# A nanobody against an ArsR/SmtB family transcription factor

A single tyrosine, able both to pack and to hydrogen bond, sits on a strand of this bacterial ArsR/SmtB family transcription factor. Around it lie serine-bearing helices and an arginine-rich turn. Every structure and outcome here is a computed prediction, and none is a laboratory measurement.

The target: MDIISALSAFNALSQETRLGIFRLLVEHGMEGAAAGVLSDTLDIPHNTLSFHLSHLSQAGLVTSQRDGRRIIYKANLDAMQSLVGF

The starting nanobody: QVKLEESGGGLVQAGRSLRLSCAASEHTFSAYWMGWFRQAPGKERESVAVIDMSGSNPSYADSVKGRFTISRDNAKKTLYLQMNSLKPEDTAVYYCAALDDYYEDWDSWGQGTQVTVSS

Predicted complex (target, then binder):
Amino acid sequence: MDIISALSAFNALSQETRLGIFRLLVEHGMEGAAAGVLSDTLDIPHNTLSFHLSHLSQAGLVTSQRDGRRIIYKANLDAMQSLVGF
Amino acid sequence: QVKLEESGGGLVQAGRSLRLSCAASEHTFSAYWMGWFRQAPGKERESVAVIDMSGSNPSYADSVKGRFTISRDNAKKTLYLQMNSLKPEDTAVYYCAALDDYYEDWDSWGQGTQVTVSS
Repeated sequence: MDIISALSAFNALSQETRLGIFRLLVEHGMEGAAAGVLSDTLDIPHNTLSFHLSHLSQAGLVTSQRDGRRIIYKANLDAMQSLVGF
Repeated sequence: QVKLEESGGGLVQAGRSLRLSCAASEHTFSAYWMGWFRQAPGKERESVAVIDMSGSNPSYADSVKGRFTISRDNAKKTLYLQMNSLKPEDTAVYYCAALDDYYEDWDSWGQGTQVTVSS
């Protein structure tokens, strides 16, 4: 992991909502969670959730898988492990 | 919902290329999965290509793999479809669409741009 990627990841996690989203996705593990589950569990508006998910995704901390019209979001644990080892 | 407007369609000879653009007006463009769809006369609308929020994970219908490339520029709020090696079978109205991941539906659509591929 280079310094620019590490700074992007630290920046993404340095916000209360994004840290909360990331931690919740870690709890969901390999199954991940849909946006509705995240929004409802964290009790935040879905447009606010989408904004923060986009930031986490651009930082490489969140991955996603499409099953038709359903998007499943997952924590990128390899990226987190790389950040810890940086 | 997001307002979407396609451009770049037209008449083109088989074997040639076209690039379609889809402009979004909303600052939340980067929060949407985006897709290109097409509808030929007398046929149902079909998915052509889909791309994730980051632009890193494109997927394609089998009929266009290796010929079409979906991409996005989040800073410009624009979605692209590069269409190479066009065939008459690619003739259709092409639509861009945004996926609402909360409601799990393609709920924002452009008006479409006509692509006609002649022999």

Numbering runs sequentially along each chain and follows no antibody scheme. All changes are in the binder, mostly described by their binding loop (CDR1, CDR2 or CDR3). Each variant is made from and compared with the reference, the best design so far.

## CDR3 along the strands and turn

Suppose someone swaps in Asp105→Glu. Is that an upgrade for binding?

Result: no, a predicted wash, so the reference stays. Either acid at this CDR3 position forms a salt bridge with the target's Arg69, whose flexible side chain can probably accommodate both lengths.

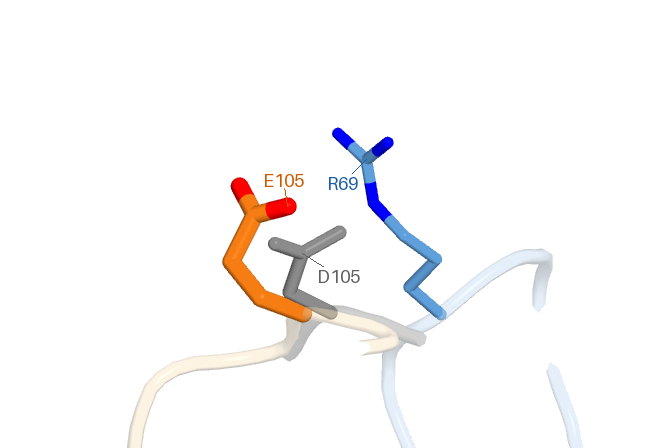
Asp105→Glu beside the target's Arg69, with the old side chain gray, the new one orange and target residues blue. Dashes in these pictures mark polar contacts in a single prediction; the text goes by what most predictions agree on, which may be fewer bonds.

Is the effect of Leu99→Trp on affinity positive, negative or null?

Result: strongly negative, by prediction. Leucine in CDR3 rests against the target's Arg69 and Ile71. With tryptophan, the complex has no reliable arrangement, suggesting that the double ring is too large.

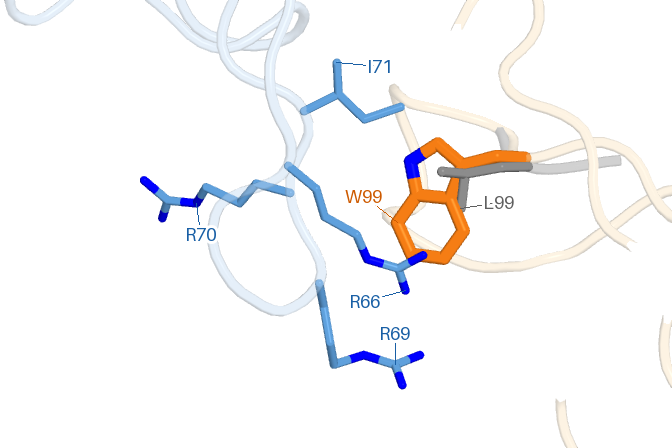
Leu99→Trp with the target's Arg66, Arg69, Arg70 and Ile71.

Give a verdict on Asp101→Ala: tighter, looser or the same binding?

Result: much looser, as modelled. This CDR3 aspartate fits against the target's Ala35, Ile71 and Tyr73 and hydrogen bonds to the tyrosine. Alanine cannot make that side-chain bond, which may be why the binder finds no convincing position.

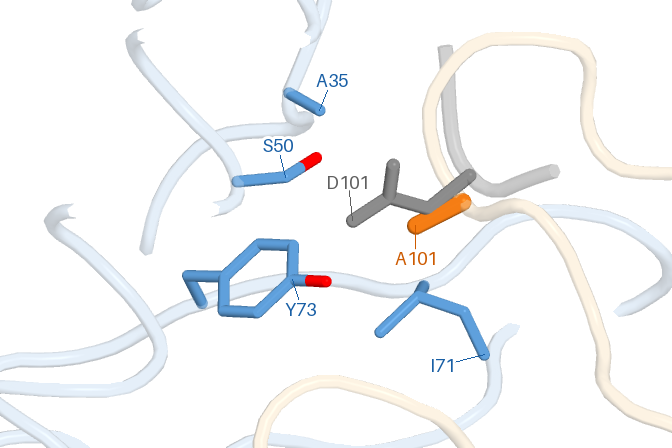
Asp101→Ala with the target's Ala35, Ser50, Ile71 and Tyr73.

Would Asp101→Glu be an upgrade?

Result: no, a large predicted downgrade. Glutamate keeps the charge, yet the placement again becomes uncertain. The spot beside the target's Tyr73 appears to need aspartate's reach as well as its polar tip.

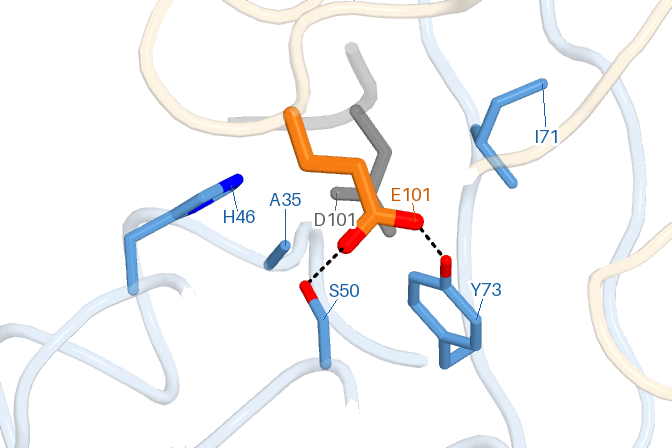
Asp101→Glu with the target's Ala35, His46, Ser50, Ile71 and Tyr73.

## The helical face and its surroundings

Is the effect of Ser30→Val + Pro58→Thr + Asp105→Glu positive, negative or null?

Result: positive for predicted affinity, and all three changes enter the reference. In CDR1, valine gives up serine's side-chain hydrogen bond to the target's Ser54, keeps the backbone one, and packs against the target's Phe51. The binder's His27 also reaches that ring, and its Glu104 gains a backbone bond to the target's Arg69. Position 58 in CDR2 makes no lasting contact either way, and Glu105 keeps its salt bridge. Covering the ring is a plausible benefit, but this variant cannot apportion credit.

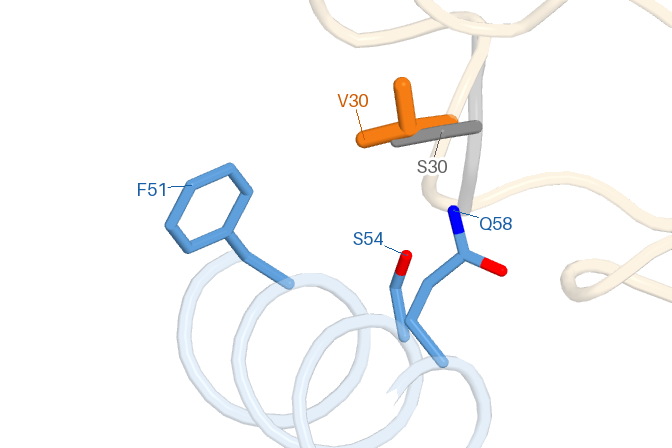
Ser30→Val with the target's Phe51, Ser54 and Gln58.

Does Ala31→Val make binding tighter, looser or the same?

Result: far looser, by prediction. This CDR1 alanine lies against the target's Ser50. Valine yields no dependable complex, perhaps because its branched side chain crowds the helix.

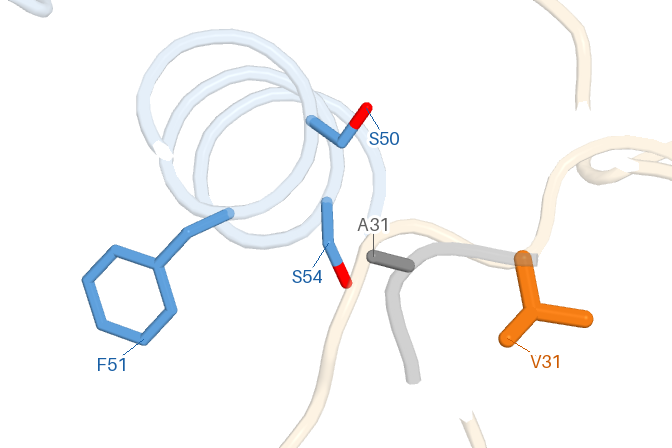
Ala31→Val with the target's Ser50, Phe51 and Ser54.

Suppose we try Asp52→Asn + Ser59→Asn + Tyr102→Leu. Is that an upgrade?

Result: no, a steep computed downgrade. In the reference, CDR2's Asp52 grazes the target's Ser64, and Ser59 hydrogen bonds to the target's Arg66. CDR3's Tyr102 spreads over the target's Gly36, Ser39 and His46. The variant has no trustworthy fit. Losing the broad ring could matter, but any of the changes might be responsible.

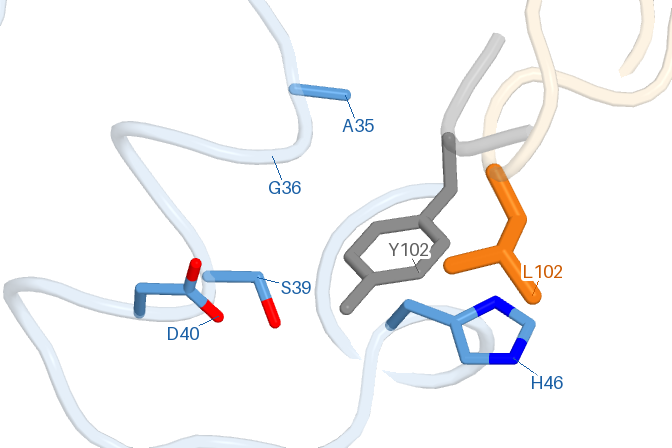
Tyr102→Leu, with the variant laid onto the earlier design's pose, beside the target's Ala35, Gly36, Ser39, Asp40 and His46.

Is the effect of Val50→Leu positive, negative or null?

Result: negative for expected affinity. Both side chains at this CDR2 position touch the target's Arg66, but other contacts shift. The binder loses Ser59's bond to that arginine, Val30's backbone bond and His27's packing. Its Thr28 now meets the target's Phe51, while its Trp33 and Met53 gain bonds to the target's Ser64 and Gln58, respectively. The longer leucine may nudge the whole binder into a poorer fit.

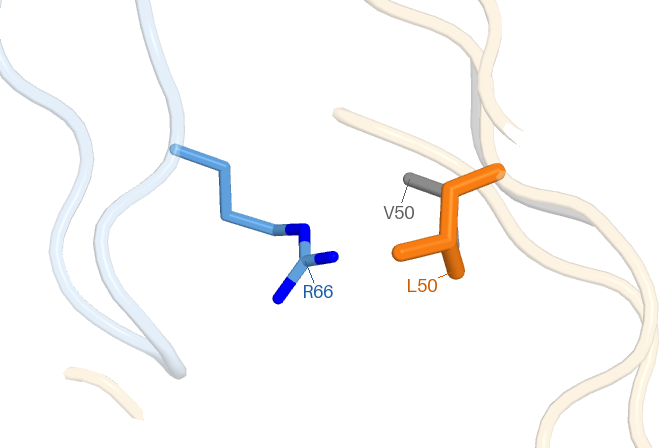
Val50→Leu with the target's Arg66.

Give a verdict on Ala31→Ser + Ser54→Leu + Asn57→Pro: tighter, looser or the same?

Result: much looser in the prediction. Ser31 still touches the target's Ser50, and Leu54 in CDR2 packs against the target's Ser57 and Gln58, which serine only brushed. Proline, however, loses Asn57's hydrogen bond to the backbone of the target's Ser64. The binder's Trp33 gains the target's Gln65, but His27 and Val30 leave the target's Phe51, and Met53 leaves its Leu53. Proline's rigidity could distort CDR2, though no change is isolated here.

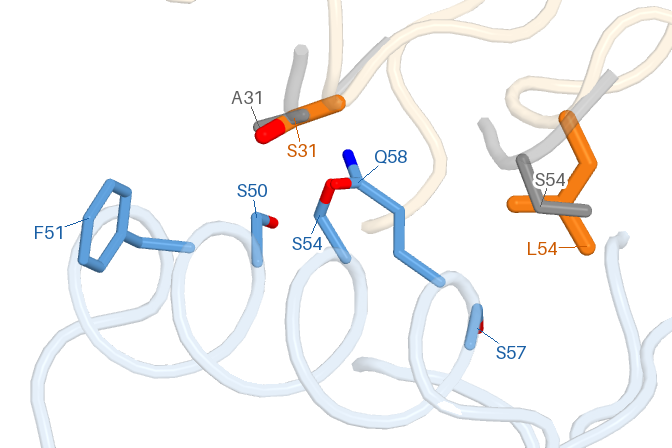
Ala31→Ser + Ser54→Leu with the target's Ser50, Phe51, Ser54, Ser57 and Gln58.

## Between helix and strands

Would swapping in Trp33→Arg be an upgrade for binding?

Result: no, a major predicted downgrade. CDR1's tryptophan lies across the target's Ser64, Arg66 and Ile71. Arginine removes that flat surface and brings positive charge to an already positive region, either of which could explain why no credible complex emerges.

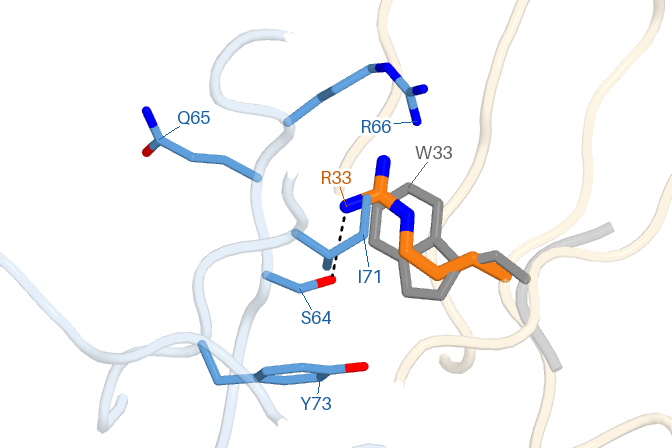
Trp33→Arg with the target's Ser64, Gln65, Arg66, Ile71 and Tyr73.

Is the effect of Met53→Lys positive, negative or null?

Result: sharply negative for computed affinity. This CDR2 methionine nestles against the target's Leu53, Ser54 and Tyr73. Lysine is similarly long but leaves the binder's position unresolved, probably because its charge is costly to bury there.

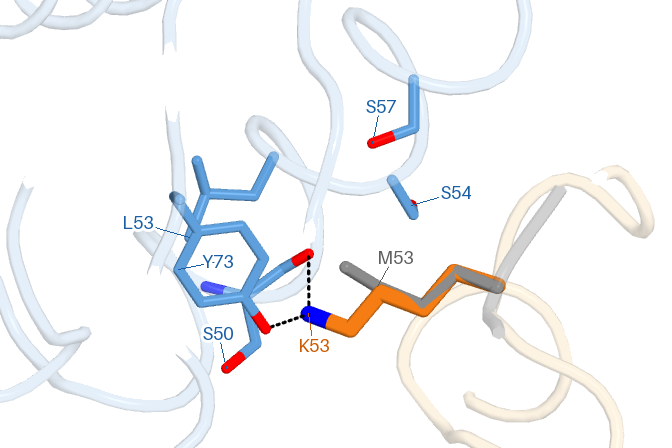
Met53→Lys with the target's Ser50, Leu53, Ser54, Ser57 and Tyr73.

Is binding tighter, looser or the same with Val30→Ser?

Result: looser, as predicted. Serine restores the side-chain bond to the target's Ser54, but both this position and the binder's His27 lose the target's Phe51. This reversal isolates valine's contribution and suggests that covering the ring is worth more than the extra hydrogen bond.

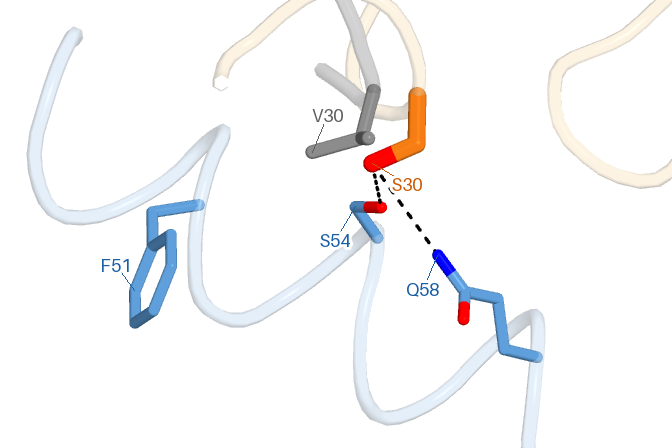
Val30→Ser with the target's Phe51, Ser54 and Gln58.

Suppose someone swaps in Leu99→Phe. Is that an upgrade?

Result: no, a large modelled downgrade. Phenylalanine keeps leucine's contact with the target's Ile71 but loses Arg69. The binder's Val50 and Ser59 also let go of the target's Arg66, and Glu104 loses its backbone bond. As with tryptophan, a ring here seems to disturb the fit against the turn.

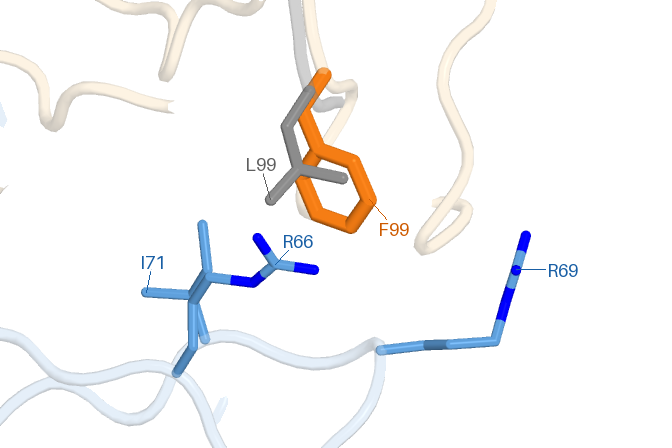
Leu99→Phe with the target's Arg66, Arg69 and Ile71.

## CDR2 and the rim of the site

Is the effect of Ser54→Thr positive, negative or null?

Result: positive for predicted affinity, and threonine joins the reference. Its added methyl group turns a glancing touch into packing against the target's Ser57 and Gln58. The binder's Trp33 gains the target's Gln65, while Met53 trades the target's Leu53 for a backbone bond to Gln58. Leucine also packed here, but its accompanying changes prevent a fair comparison.

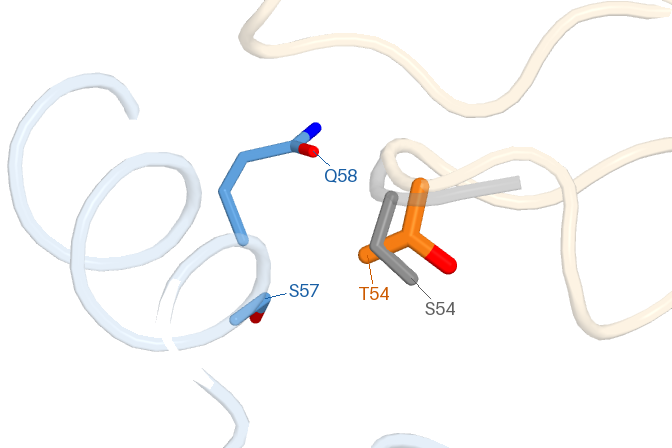
Ser54→Thr with the target's Ser57 and Gln58.

Give a verdict on Asn57→Asp + Leu99→Ile + Tyr103→Trp: tighter, looser or the same?

Result: far looser, by computation. In the reference, Asn57 only skims the target's Ser64, Leu99 meets its Arg69 and Ile71, and CDR3's Tyr103 leans on its His46. The variant settles into no clear arrangement. Position 99 has already proved sensitive, but the new charge or larger ring could also be at fault.

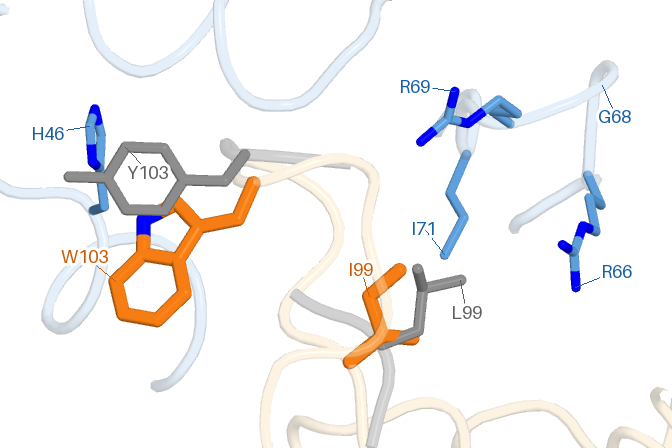
Leu99→Ile + Tyr103→Trp with the target's His46, Arg66, Gly68, Arg69 and Ile71.

Would Asn57→Trp be an upgrade for binding?

Result: yes, a predicted upgrade, and it is carried forward. Where asparagine hardly reaches the target's Ser64, tryptophan lies along Ser64, Gln65 and Arg66, probably because its broad ring suits the exposed strand. The binder's Trp33 and Asp52 gain hydrogen bonds to the target's Tyr73 and Ser64, respectively, and Ala31 reaches the target's Phe51. These gains seem to outweigh losing Met53's backbone bond and the Val50 and Ser59 contacts with the target's Arg66.

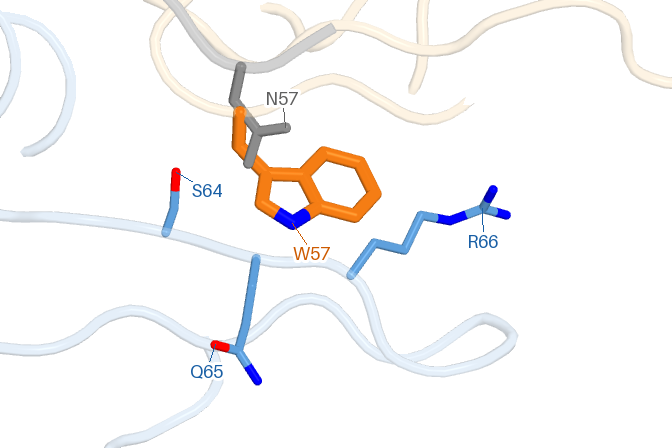
Asn57→Trp with the target's Ser64, Gln65 and Arg66.

## What this target wants

The best design carries Ser30→Val + Ser54→Thr + Asn57→Trp + Pro58→Thr + Asp105→Glu. It has a confidently modelled interface and is predicted to bind far better than the start.

Its sequence: QVKLEESGGGLVQAGRSLRLSCAASEHTFVAYWMGWFRQAPGKERESVAVIDMTGSWTSYADSVKGRFTISRDNAKKTLYLQMNSLKPEDTAVYYCAALDDYYEEWDSWGQGTQVTVSS

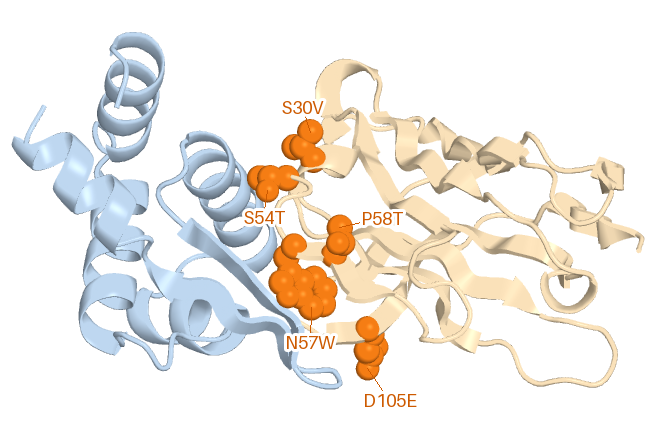
The whole final complex, with the target pale blue, the binder pale orange and side chains that differ from the start as orange spheres.

The predictions favor keeping a closely fitted core in the binder: Asp101 bonded to the target's Tyr73, Trp33 across the strands, Leu99 against the target's Ile71, and uncharged Met53 and small Ala31 against the helix. The binder's Tyr102 and Tyr103 cover the target's His46, and Glu104 pairs with its Arg70, though none is tested alone.

At the edges, the predictions favor added packing: valine at binder position 30 on the target's Phe51, threonine at 54 on its Ser57 and Gln58, and tryptophan at 57 along its strand. Either acid serves at 105. They disfavor rings at 99, valine at 31, leucine at 50, positive charge at 33 or 53, and shortening or lengthening Asp101.